Design review of a minibinder against a Cytophagales carboxypeptidase regulatory-like domain-containing protein

The starting design is an 80-residue minibinder that lays its first two helices, and the loop between them, across strands and loops of a carboxypeptidase regulatory-like domain-containing protein from Cytophagales. All structures and effects described here come from computation, and none from experiment.

Target sequence: MFKKVIYTLVALLGFTLCTQAQTAPQSIITGKITDENGTAIKAKIRLIDVAENKVIGEVNETTPSKEHHFEFKGNYQEGKYLMYVSAAGYMFYSTYIALDYSEKTPKILNIRLKKLK

Starting binder sequence: SREELWEELFEVVQEFIEATGPDPELLIYYNKARDASEKEREKKFSELLKKLREYTDKSDNPRLKQYLKEIEELWERVQQ

A model of the two together, with the target as the first chain:
Amino acid sequence: MFKKVIYTLVALLGFTLCTQAQTAPQSIITGKITDENGTAIKAKIRLIDVAENKVIGEVNETTPSKEHHFEFKGNYQEGKYLMYVSAAGYMFYSTYIALDYSEKTPKILNIRLKKLK
Amino acid sequence: SREELWEELFEVVQEFIEATGPDPELLIYYNKARDASEKEREKKFSELLKKLREYTDKSDNPRLKQYLKEIEELWERVQQ
Repeated sequence: MFKKVIYTLVALLGFTLCTQAQTAPQSIITGKITDENGTAIKAKIRLIDVAENKVIGEVNETTPSKEHHFEFKGNYQEGKYLMYVSAAGYMFYSTYIALDYSEKTPKILNIRLKKLK
Repeated sequence: SREELWEELFEVVQEFIEATGPDPELLIYYNKARDASEKEREKKFSELLKKLREYTDKSDNPRLKQYLKEIEELWERVQQ
């Protein structure tokens, strides 16, 4: 019994360390997308390569998550991109962002969309 | 005021661009104009407007023609 408990604890520790040691793509942008009242809305987020005039990434904020947080995880090259945020019935939000993986924390963007007339 | 006219102008341009799908090239020109300094804003907007006109000429969407008309009217007012 004592040896089995030790193996179980070591296995759990090993699993936890292995999970933490994985070099998965990091969250590079996080935040909320809301209406003007702060109510979460379902939106589409697209990343555009300015130099090639191409959409290179898309995240839909459709997943039921706490408070409708979006998370954009990247394998994209460092550089300057255009982020485009749209939702049905809302004016879009668009901004330039710089991807720089030497930063250890993701950019936090809380975006309020104005309703279309 | 002049700044209120600029805001109104950019709002109608957003409606145009949304109706295009949006087109990625129009978004790029939009952001260049939106982020421009007050000194360069008119120049950058004229480049954007040229692209909006070109897009409208290729499109069968009558809404784009209506948006473009509103944009042209606001553009004249902004220039005084």

The target's Phe92 lies at the centre of the site, surrounded by binder residues Gln14, Ile17 and Glu18 from the first helix and Leu27 and Tyr30 from the second. The binder's Pro22 rests on target Tyr84, its Asn31 hydrogen-bonds to target Ser94, and its Glu11 forms a salt bridge with target Lys114. Each mutant is made from, and compared with, the best design so far, called the parent.

1. Leu27→Ile changes a second-helix residue that lies against the target's Tyr84 and Phe92. Once it is in the sequence, affinity is predicted to be lower, so leucine stays. Isoleucine touches target Leu82 and Tyr84 but leaves Phe92, and binder Ile28 parts from target Asn53. In this parent, branching nearer the backbone seems to draw the side chain off the central ring.

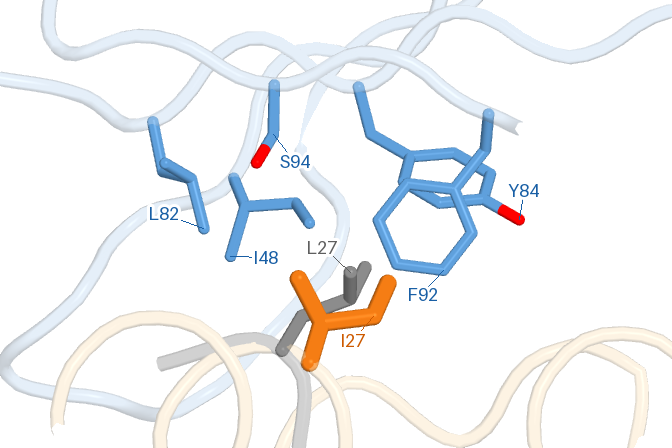
Leu27→Ile near target Leu82, Tyr84 and Phe92, with the old side chain gray, the new one orange and target residues blue. These views use one predicted model apiece and draw its polar contacts as dashes; the text counts only contacts that most of the models share.

2. Leu27→Phe puts a ring in place of the same leucine, beside target Tyr84 and Phe92. The change probably impairs binding severely and is dropped. No reliable bound arrangement emerges, so it is only an inference that the rigid ring is too bulky for this space.

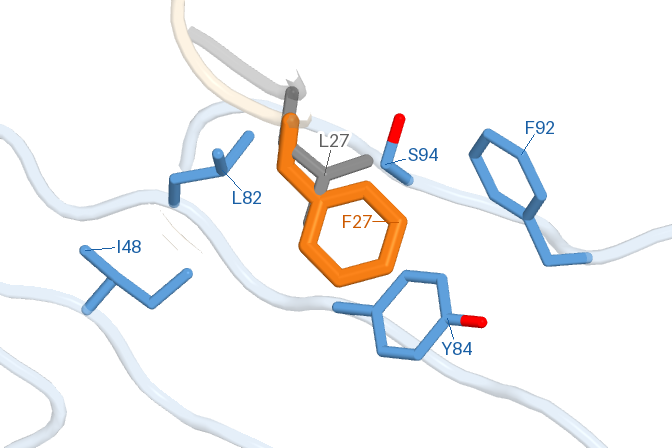
Leu27→Phe beside target Leu82, Tyr84 and Phe92.

3. Glu15→Lys reverses the charge of a first-helix residue that only grazes target Leu116. This variant gains predicted affinity and becomes the parent. Lysine also just brushes that leucine, but other contacts shift. The backbone of binder Gly21 hydrogen-bonds to target Arg46, while binder Pro24 and Leu27 meet target Ile48 and Leu82, respectively. The binder's Glu11 loses its salt bridge, and its Ile28 leaves target Asn53. The benefit may come from this reseating, since the lysine's own contact explains little.

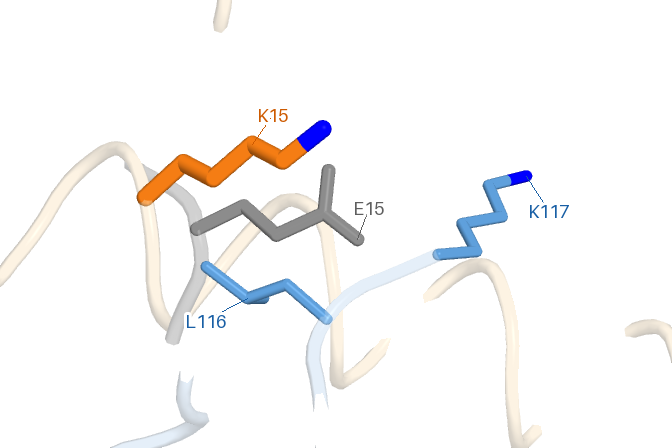
Glu15→Lys beside target Leu116 and Lys117.

4. Gln14→Phe replaces a first-helix residue that rests on target Met91 and Phe92 and hydrogen-bonds to the latter's backbone. When you put it into the binder, computed affinity falls sharply, and the parent stands. The mutant cannot be placed on the target with confidence. A phenyl ring cannot make the amide's hydrogen bond, which is a likely cause.

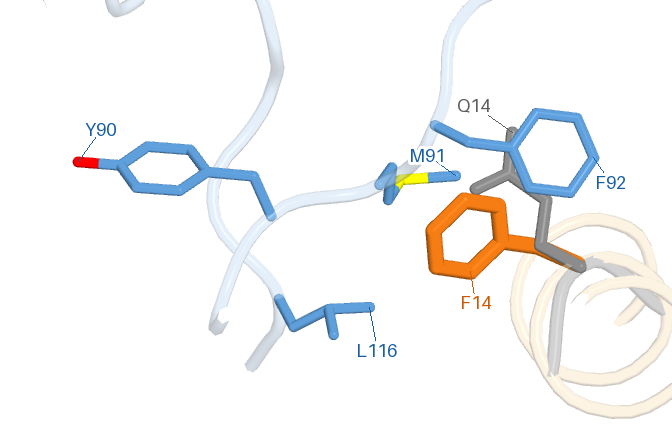
Gln14→Phe laid onto the parent's pose, with target Met91 and Phe92.

5. Gly21→His adds a side chain in the binder's loop, where the glycine backbone bonds to target Arg46. This form is expected to grip the target about as tightly, and it is not adopted. Histidine makes only glancing contact with the arginine and lacks the hydrogen bond, suggesting that the bond contributes little.

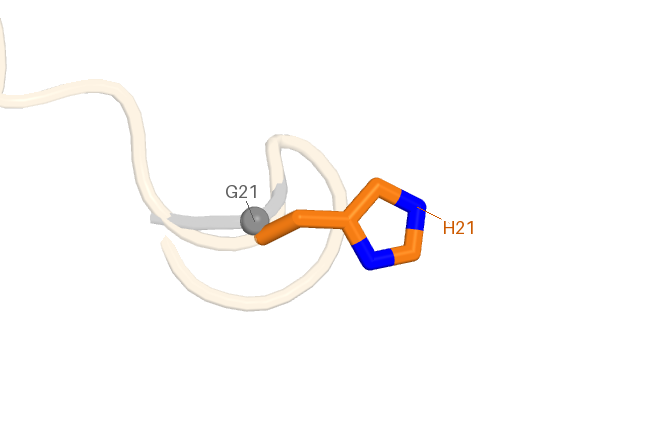
Gly21→His, with no target residue near enough to be drawn.

6. Pro22→Leu alters the next loop residue, which sits on target Tyr84. With leucine in the sequence, predicted affinity is much lower, so proline stays. Leucine touches target Arg46 and Tyr84, and binder Ile28 reaches target Tyr96, while binder Gly21 loses its hydrogen bond. These contacts do not explain so large a loss. Proline's constrained backbone may be needed to shape the loop.

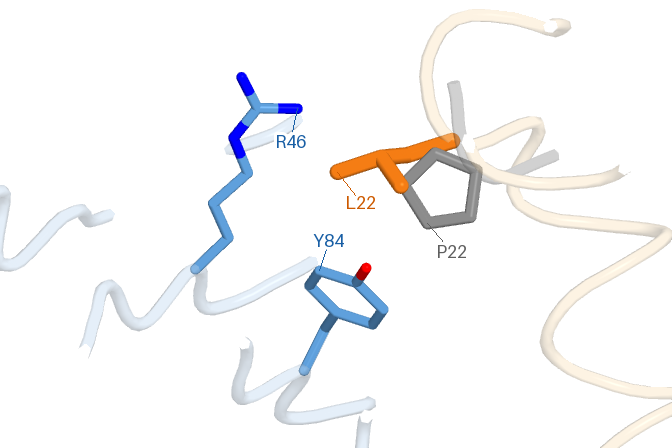
Pro22→Leu beside target Arg46 and Tyr84.

7. Gln14→Arg puts a longer, charged side chain where glutamine touches target Met91 and bonds to the backbone of target Phe92. It probably weakens binding greatly and is discarded. The model finds no dependable pose. Arginine can donate hydrogen bonds, so the position appears to demand a particular length and shape as well as polarity.

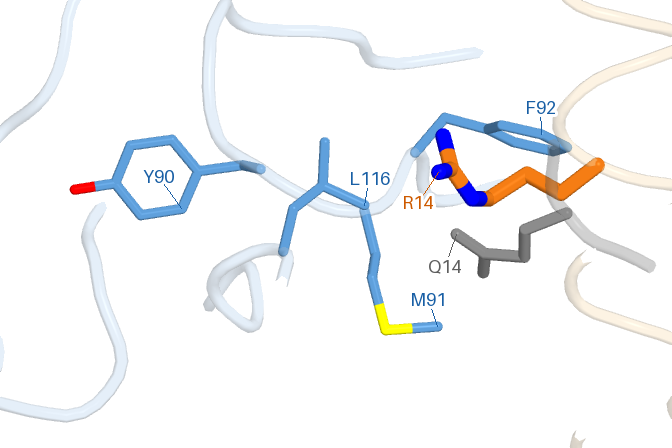
Gln14→Arg with target Tyr90, Met91, Phe92 and Leu116.

8. Leu27→Ala shortens a side chain that now contacts target Leu82, Tyr84 and Phe92. The alanine variant loses affinity in the prediction and is set aside. Of those partners, only Tyr84 remains within reach, so a methyl group probably covers too little of this hydrophobic patch.

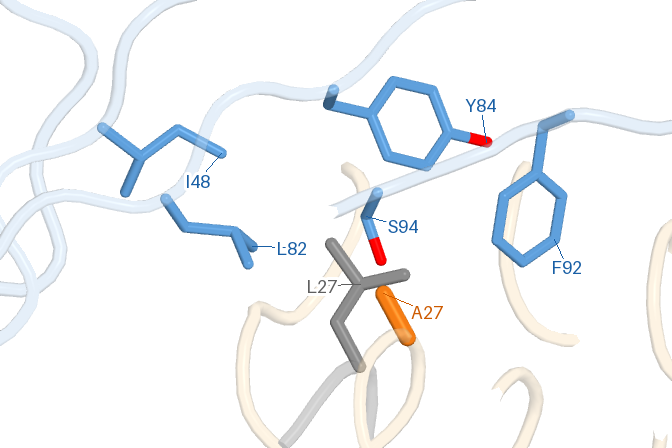
Leu27→Ala facing target Leu82, Tyr84 and Phe92.

9. Arg34→Lys changes a second-helix residue that hydrogen-bonds to the backbone of target Ser94 in the parent. When you put lysine here, modelled affinity roughly holds, and the parent keeps its arginine. The shorter lysine finds no lasting contact with the target, which suggests that this bond is dispensable.

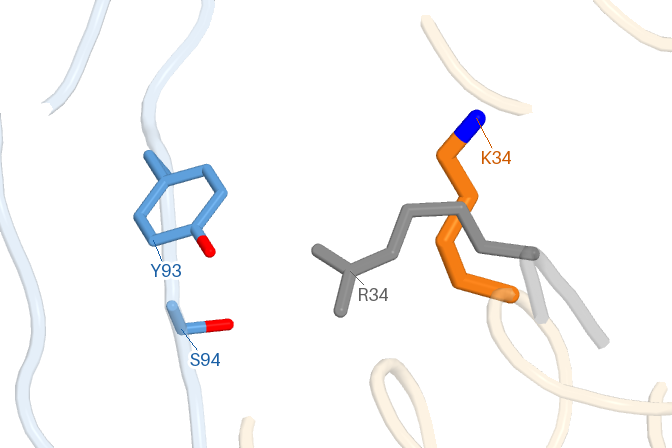
Arg34→Lys near target Tyr93 and Ser94.

10. Gln14→Trp exchanges the amide lying against target Met91 and Phe92 for an indole. The tryptophan form is predicted to grip the target far less tightly, and glutamine stays. No trustworthy pose is available to inspect. The large ring system probably cannot fit while preserving the bond to the target backbone.

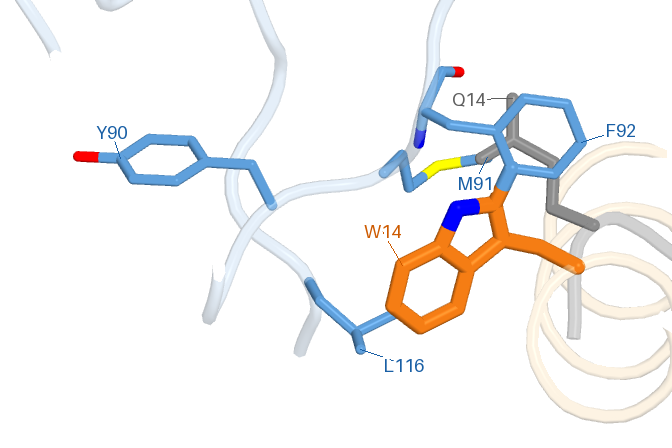
Gln14→Trp with target Tyr90, Met91, Phe92 and Leu116.

11. Glu18→Lys reverses a first-helix charge that, in this parent, only skims target Tyr84, Ser86 and Phe92. Once lysine is in place, affinity is expected to be higher, and this mutant becomes the parent. Lysine hydrogen-bonds to the backbone of target Ala87 and Tyr90 and lies along Phe92. Binder Lys15 settles against target Leu116, though binder Pro24 leaves target Ile48. The likely explanation is that the target loop offers carbonyl oxygens, to which lysine can donate hydrogen bonds and glutamate cannot.

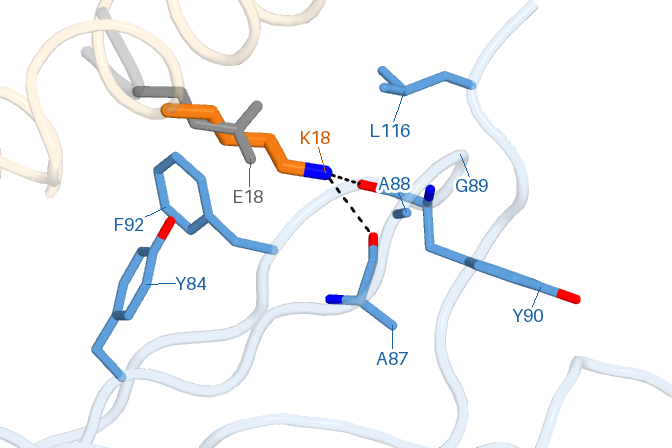
Glu18→Lys with target Tyr84, Ala87, Tyr90 and Phe92.

12. Leu27→Ile returns in the parent carrying Lys15 and Lys18, where leucine touches target Leu82, Tyr84 and Phe92. The change probably makes little difference to binding and is not kept. Isoleucine retains all these partners, although binder Pro24 loses target Asn53 and binder Arg34 loses its bond to target Ser94. Staying on target Phe92 may be why it fares better than in the first mutant: the cost of a change can depend on the surrounding sequence.

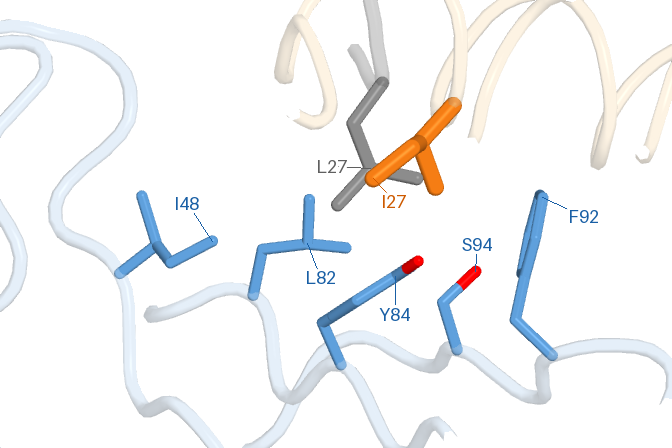
Leu27→Ile among target Ile48, Leu82, Tyr84 and Phe92.

13. Gln14→Trp is also repeated in this parent, where glutamine still contacts target Met91 and bonds to the backbone of target Phe92. The variant loses much of its predicted affinity and is dropped. Its placement is again uncertain. The bonds added by binder Lys18 apparently cannot make up for replacing the glutamine.

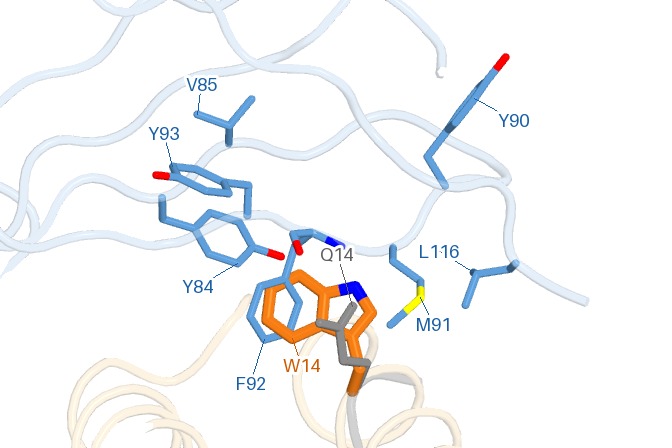
Gln14→Trp laid onto the parent's pose, with target Tyr90, Met91, Phe92 and Tyr93.

14. Pro22→Asn puts a polar residue where the loop proline now leans on target Arg46 and Tyr84. When you make this change, computed affinity falls steeply, and the parent is retained. No convincing bound pose results. Since both leucine and asparagine do poorly here, proline's ring and backbone restraint probably matter more than polarity.

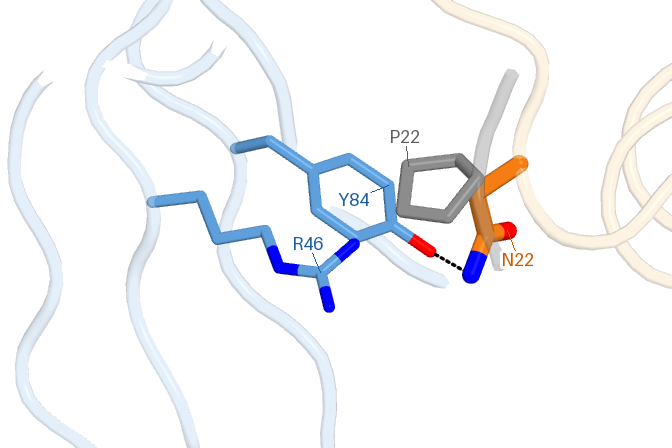
Pro22→Asn beside target Arg46 and Tyr84.

15. Glu25→Arg reverses a charge near the start of the second helix, in marginal contact with target Asn53. The arginine form is predicted to grip the target more tightly and becomes the parent. Arginine itself scarcely meets that asparagine, but binder Pro22 gains target Ile48, and binder Pro24 gains target Ile48 and Val50. In exchange, the binder's Glu11 leaves target Met91, its Lys18 leaves target Phe92, and its Gly21 no longer bonds to target Arg46. The effect looks indirect, perhaps through better seating of the prolines on hydrophobic surface.

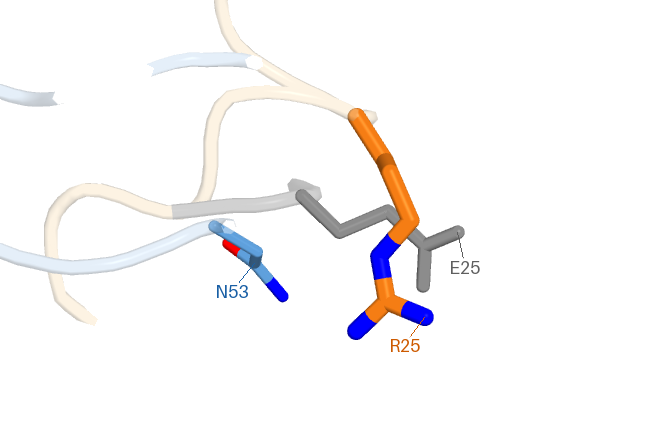
Glu25→Arg near target Asn53.

16. Asp35→Leu replaces a second-helix residue that has no persistent contact with the target. Once it is in the sequence, affinity is predicted to be far lower, so aspartate stays. Leucine finds no steady partner either. Binder Pro22 loses target Arg46 and Ile48, and binder Pro24 loses target Val50, while binder Glu11, Lys18 and Ile28 pick up target Met91, Phe92 and Val50, respectively. Unseating the prolines may be costly, but the contacts do not show how this change causes it.

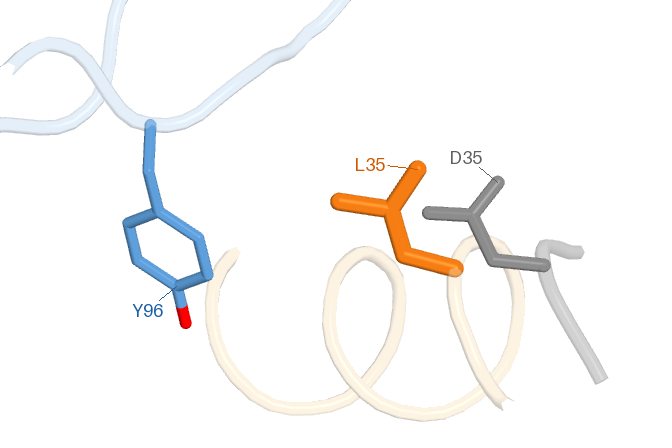
Asp35→Leu near target Tyr96.

The best design overall is mutant 15, which carries Glu15→Lys, Glu18→Lys and Glu25→Arg. Its predicted binding is far better than that of the starting design, and its interface is modelled with confidence.

Final binder sequence: SREELWEELFEVVQKFIKATGPDPRLLIYYNKARDASEKEREKKFSELLKKLREYTDKSDNPRLKQYLKEIEELWERVQQ

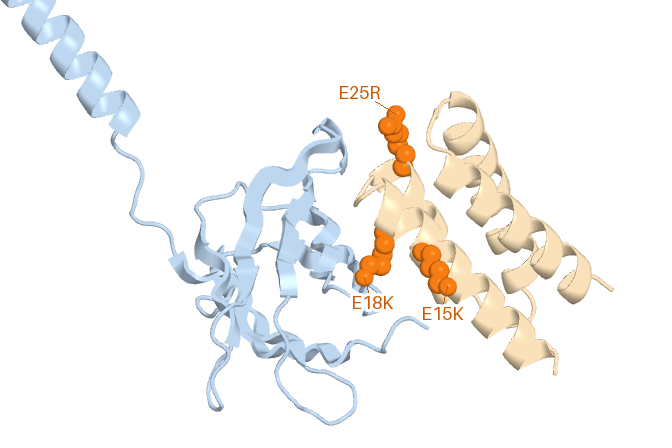
The final complex, with the target pale blue, the binder pale orange and the side chains that differ from the start as orange spheres.

The predictions favor a binder that encloses the target's Phe92 and hydrogen-bonds to the backbone of the loop carrying it. On the binder, that means glutamine at 14, lysine at 18, and a medium aliphatic residue at 27, where leucine is more dependable than isoleucine. Binder Ile17 and Tyr30 complete the enclosure, and binder Asn31 bonds to target Ser94, though none of these is varied here. Proline is favored at binder position 22, where it joins the untested Pro24 in covering target Arg46, Ile48, Val50, Asn53 and Tyr84.

The predictions also prefer basic residues to glutamate at binder positions 15 and 25, apparently for indirect reasons, while positions 21 and 34 tolerate histidine and lysine, respectively. They argue against aromatic residues or arginine at 14, leucine or asparagine at 22, alanine or phenylalanine at 27, and leucine at 35, even though that last position makes no steady contact with the target.